Design review of a nanobody against a Tol-pal system-associated acyl-CoA thioesterase

The target is the Tol-pal system-associated acyl-CoA thioesterase from Alphaproteobacteria: MLHRFECRVYYDEVDFGGIVYYANYLKYIERARTEYVRDLGVDQTVLKDQGLVFAVKKLDADYLRPAKFDDVIRVETGLSAVTGARFFMEQNIWRKDEHLFACAVTIVCLTDLGKPARIPAEIRRKLQKNCA

The starting nanobody, numbered sequentially rather than by an antibody scheme, is: QVQLVETGGGLVQAGGSLRLSCAASGSTFSIYTMGWFRQAPGKEREFVATITASGWFTYYADSVKGRFTISRDNGKNMVYLQMHSLKPEDTAIYYCAASESFRGTSISDVDYWGQGTQVTVSS

A model of the two together, with the target as the first chain:
């Protein structure tokens, strides 16, 4: 299922020229992923209590056009694949119909020690139901 | 190694429709963003449409939005370009493309090209 998350660009997210500093795009897509998994009924605090966390392993990003102070931007997120320890997402940022940013993201499940771990079966099942 | 073979090109009157097909063989088709580019005589090859490996996202050149639709069938290793409301300026050789890049909308992003199929739109 394609998920939508909307937010506004605030002053502390822009550089002197009034455009979003490149690293902040990663925060926008992270917030969108957080809401995506929440909407699937995945409680990451419960996952954390089990000694597990989701972490970004890889990003493949294109910066297409700048977002500016006070823009309202929309993040669209789709789940493209799920394995035993990883899941893969495709995320785009728009201002109205203008494409600003595109990213493919690899998420890995980790233990407290930073080692790869299997995604718990119930969570993996929820992810798989929404996978393309 | 991926091989791409386009079919469905031809001569069509302005306002008409045409459907291009691209058959992929070789490496795993499902990992690539697939797309169509075109090249008119005397011009550089240009992006037309791409569809991500999962099919969640499609991207279109402004000149074809609303008239062209890209789709894929990962079970058959096929990519399609449905073209409607064709104009003489759509006349070009159309190339199927495969890319490991997420969007795949730049020529430099393309890892494999097909041989191309001619589309000619008469007025």

Every structure and every verdict on binding here comes from computation, and none from experiment.

Step 1 is Y59F in the binder's CDR2, where the tyrosine hydrogen-bonds to target N92 and rests against target H99. Predicted affinity falls, and the model cannot place the binder reliably. Only a hydroxyl is removed, so its bond probably matters in this design. The starting sequence remains the running best.

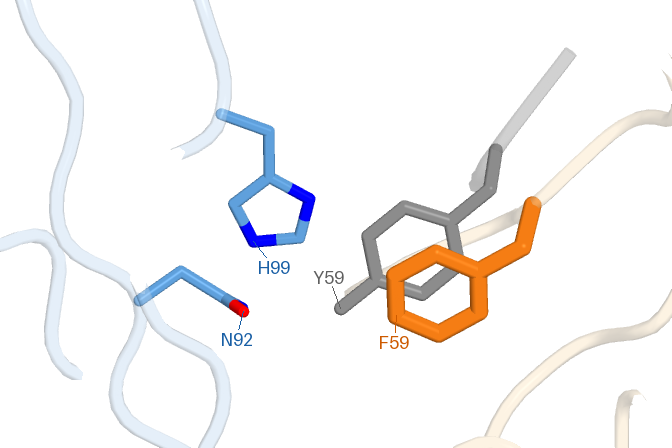
Y59F, with the old side chain in gray, the new one in orange, and target N92 and H99 in blue. Here and below, any dashes link polar atoms that lie close in one sampled model; the text counts only contacts that most of the models share.

Step 2, F102Y, changes a CDR3 ring that lies against target E90, A102, C103 and A104. The mutant ranks better and becomes the running best. Tyrosine keeps those contacts and adds a hydrogen bond to target N92, the likely source of the gain.

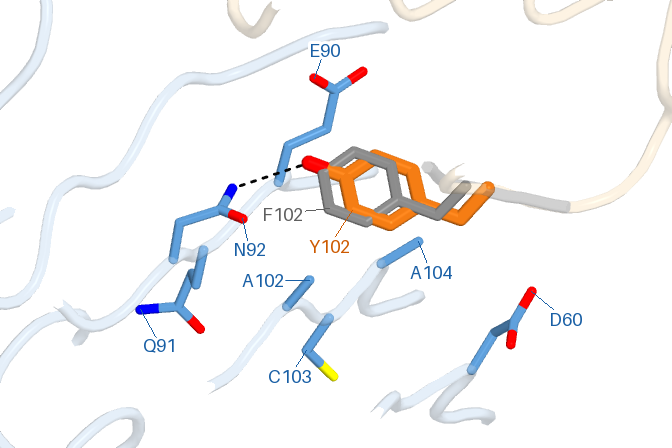
F102Y beside target E90, N92 and A102 to A104.

Step 3 replaces that tyrosine, with its ring packing and bond to target N92, by Y102K. The mutation is predicted to destabilize the complex, and no dependable binding mode emerges. A flexible, charged chain presumably suits the target's alanine and cysteine patch poorly, despite the acidic residues nearby.

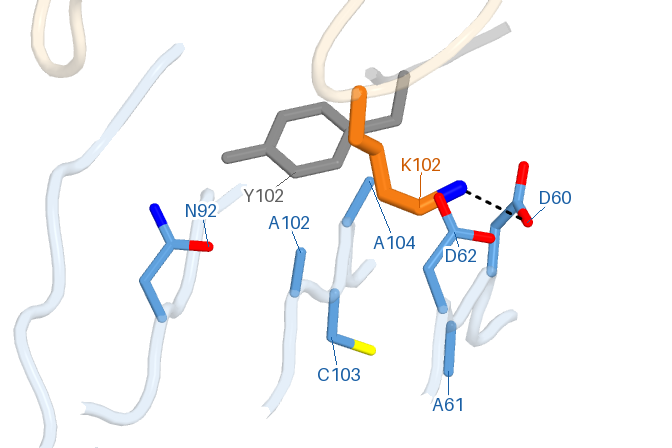
Y102K with target D60, D62, N92 and A102 to A104.

Step 4 makes F57Y in CDR2, where phenylalanine touches target L2, E76, E90 and N92. Predicted affinity rises sharply, and the mutation is kept. Y57 stays against target N92 and hydrogen-bonds to target E76, whose carboxylate probably favors a ring carrying a donor. Wider shifts may contribute too. The backbones of binder S54 and Y102 gain bonds to target E90 and D60 respectively, while binder W56 and Y59 lose hydrogen bonds and T52 loses some packing.

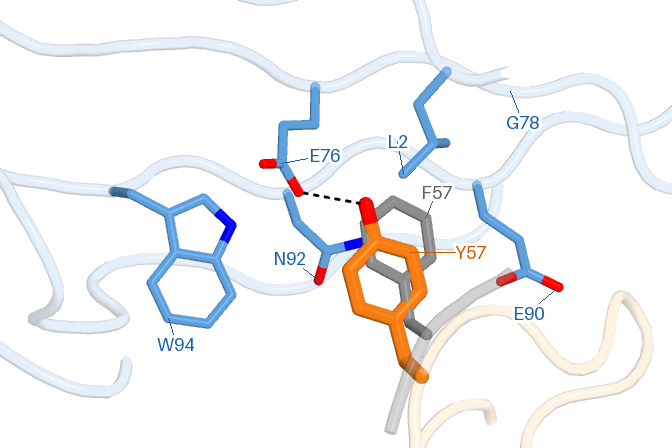
F57Y among target L2, E76, E90, N92 and W94.

Step 5, Y57G, removes the side chain that meets target E76 and N92. It comes out far behind in the prediction, with no trustworthy placement of the binder. The likely cost is losing both ring and hydroxyl, perhaps along with some loop rigidity.

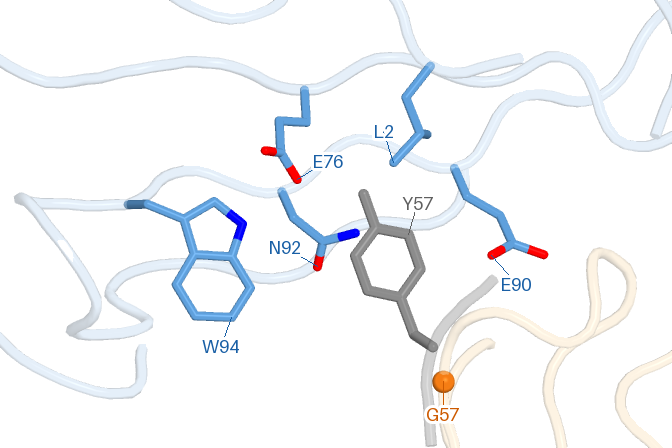
Y57G near target E76, N92 and W94.

Step 6 combines S54G in CDR2 with Y102T in CDR3. The serine touches target S80 and bonds to target E90 through both side chain and backbone. The tyrosine covers target A102 to A104 and bonds to target D60, E90 and N92. Together the mutations are predicted to stabilize the complex, and both enter the running best.

G54 retains the backbone bond to target E90. T102 retains its backbone bond to target D60, sits against target D60, D62 and A102 to A104, and adds a bond to the backbone of target C103. Elsewhere, binder I31 reaches target F88, while binder W56 and the A53 backbone engage target E90. Smaller side chains may let the loops settle closer to the target's strands, but this step cannot divide the credit.

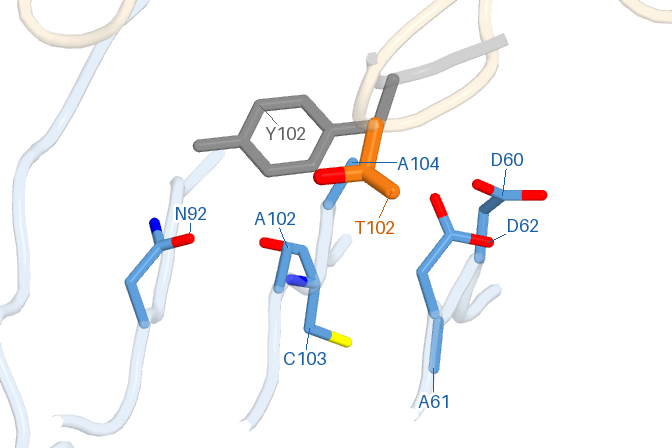
Y102T with target D60, D62, N92 and A102 to A104.

Step 7 is T52L, at a CDR2 threonine that hydrogen-bonds to target E90. The design ranks far worse, and its modelled position is uncertain. Leucine cannot make that bond and probably forces nonpolar bulk against the carboxylate.

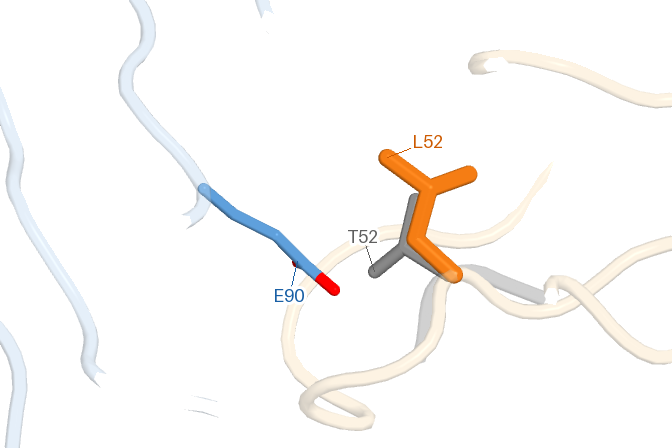
T52L next to target E90.

Step 8 pairs G55I in CDR2 with E100P in CDR3. The glycine only grazes target E90, while the glutamate forms a salt bridge with target K58. Predicted affinity falls steeply. Neither new residue holds a consistent contact, and binder T102 loses its bond to target C103. The missing salt bridge or strain in either loop could be responsible, and the two mutations cannot be separated here.

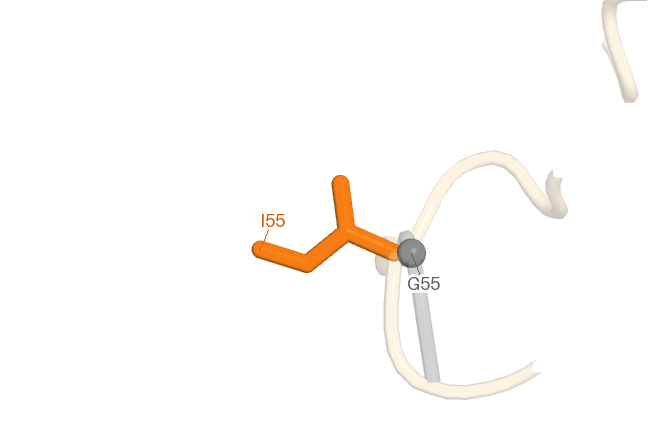
G55I, with no target residue near enough to be drawn.

Step 9, I31W, enlarges the CDR1 residue that leans on target F88. It comes out behind the running best. Tryptophan reaches target T83 as well as F88, but binder A53 and T102 lose their bonds to target E90 and C103. The large ring may nudge the other loops out of position.

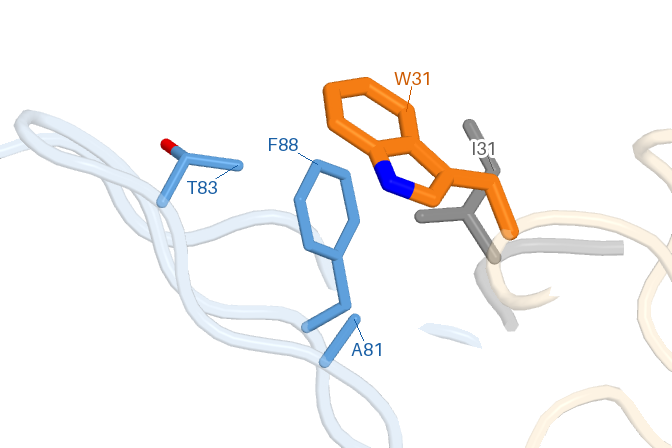
I31W beside target A81, T83 and F88.

Step 10 introduces A53F in CDR2, where the alanine's backbone bonds to target E90. The mutation is predicted to destabilize the complex. The ring lies against target S80 and F88, and new hydrogen bonds appear elsewhere, but the bond to E90 goes and binder I31, Y57 and T102 each lose some packing. The new contacts seem worth less than those they displace.

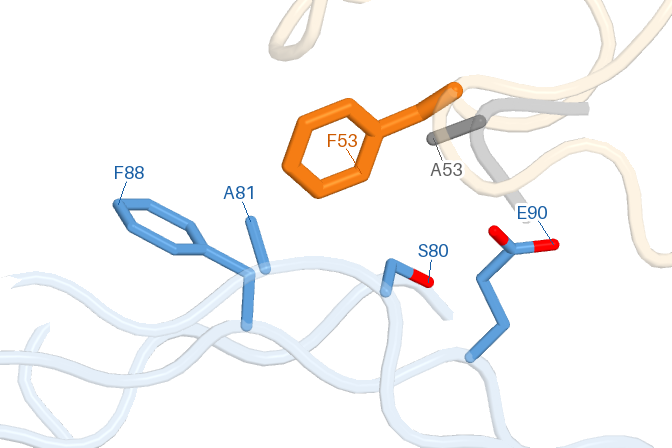
A53F with target S80, A81, F88 and E90.

Step 11 is S101E, at a CDR3 serine in marginal contact with target D60. Predicted affinity falls. The glutamate presses close to D60, and binder T102 loses its bond to target C103. Repulsion between the two carboxylates is the likely cause.

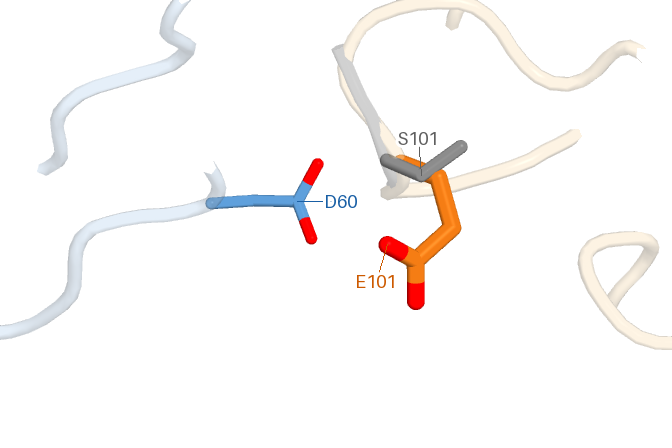
S101E next to target D60.

Step 12, T102V, swaps a hydroxyl for a methyl in the residue that bonds to target C103 and touches the surrounding patch. The ranking is essentially unchanged, and the running best keeps threonine. Valine preserves the backbone bond to target D60 and the contact with target A102 to A104, without the C103 bond or the packing against D60 and D62. A compact, branched shape therefore seems more important than the hydroxyl, and losing that bond alone probably does not explain the earlier setbacks.

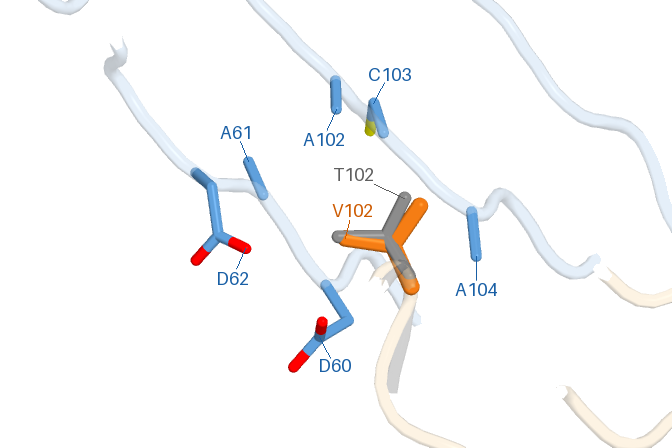
T102V with target D60, D62 and A102 to A104.

Step 13 tries T102F at the same threonine, seated against target D60, D62 and A102 to A104. It ranks far worse. The ring extends to target E90 and N92, but binder Y59 leaves target H99, and binder R103 loses its packing against target D62 and A102. In this background, a bulky side chain appears to prop its neighbors away from the surface.

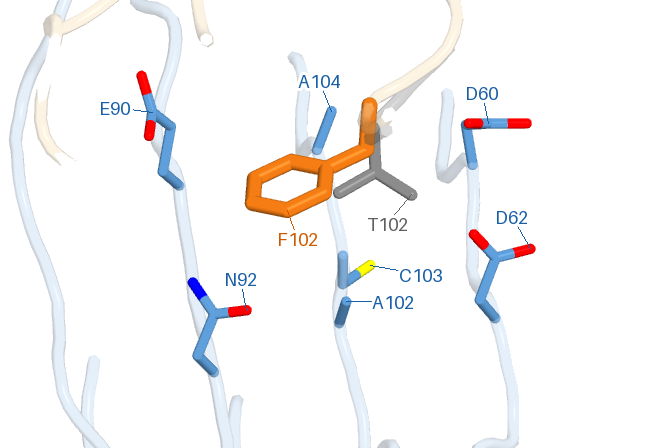
T102F among target D60, D62, E90, N92 and A102 to A104.

Step 14 joins G54S with S101P. The glycine's backbone bonds to target E90, and binder S101 just brushes target D60. The pair comes out far behind in the prediction, leaving no reliable complex to inspect. Earlier designs accommodate serine at position 54, so proline distorting CDR3 is a plausible cause, though neither mutation is tested alone.

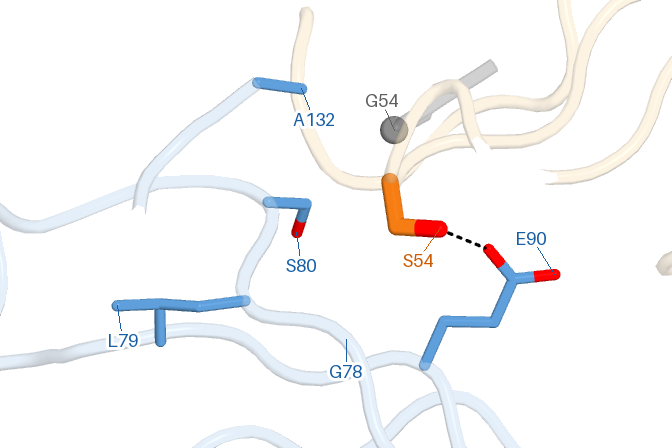
G54S near target G78, L79, S80 and E90.

Step 15 is W56H, at a CDR2 tryptophan spread across target L2, G78, L79, E90 and A132. Predicted affinity falls. Histidine still touches target L2 and G78 and hydrogen-bonds to E90, but no longer contacts L79 or A132. The added bond apparently does not repay the lost coverage.

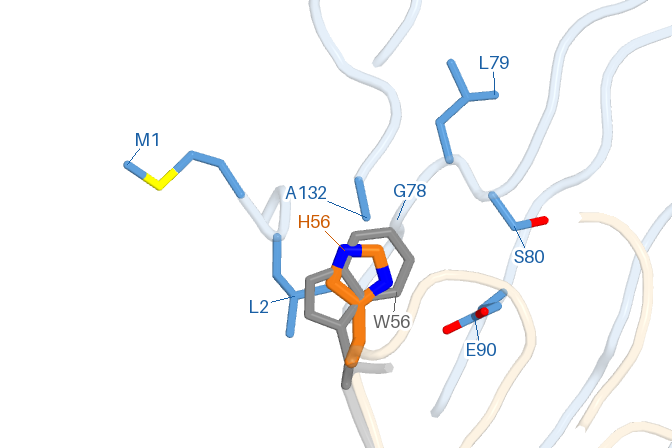
W56H with target L2, G78, L79, E90 and A132.

The best design overall comes from step 6, carries S54G, F57Y and F102T relative to the start, and ranks far better than the starting nanobody, with a confidently predicted interface: QVQLVETGGGLVQAGGSLRLSCAASGSTFSIYTMGWFRQAPGKEREFVATITAGGWYTYYADSVKGRFTISRDNGKNMVYLQMHSLKPEDTAIYYCAASESTRGTSISDVDYWGQGTQVTVSS

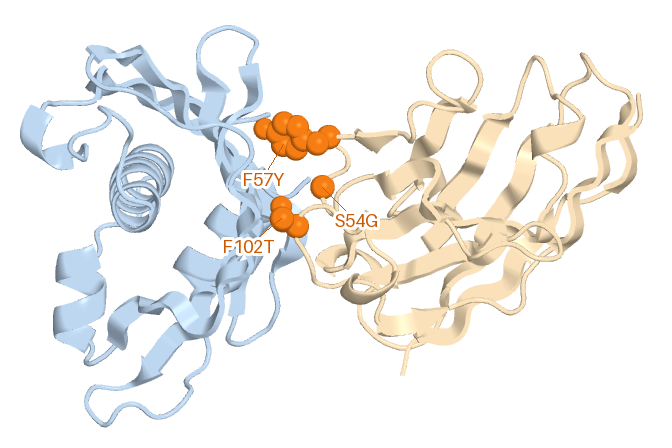
The final complex, with the target in pale blue, the binder in pale orange and the side chains that differ from the start as orange spheres.

The predictions favor a binder whose CDR2 surrounds target E90 with hydrogen bonds, using threonine at 52 and the backbones of small residues at 53 and 54. Beside these they favor broad tryptophan packing at 56, tyrosine at 57 to bond with target E76, and tyrosine at 59 against target H99. In CDR3 they favor a compact threonine or valine at 102, over target A102 to A104. The best model also pairs binder E100 with target K58 and binder R103 with target D62, though neither salt bridge is tested in isolation. In CDR1, isoleucine at 31 is preferred to tryptophan against target F88.

The predictions argue against added bulk at binder positions 31, 52 and 53, phenylalanine or lysine at 102, a negative charge beside target D60, and trimming the CDR2 aromatics. Prolines at 100 and 101 and isoleucine at 55 are also suspect, although that evidence comes only from paired mutations.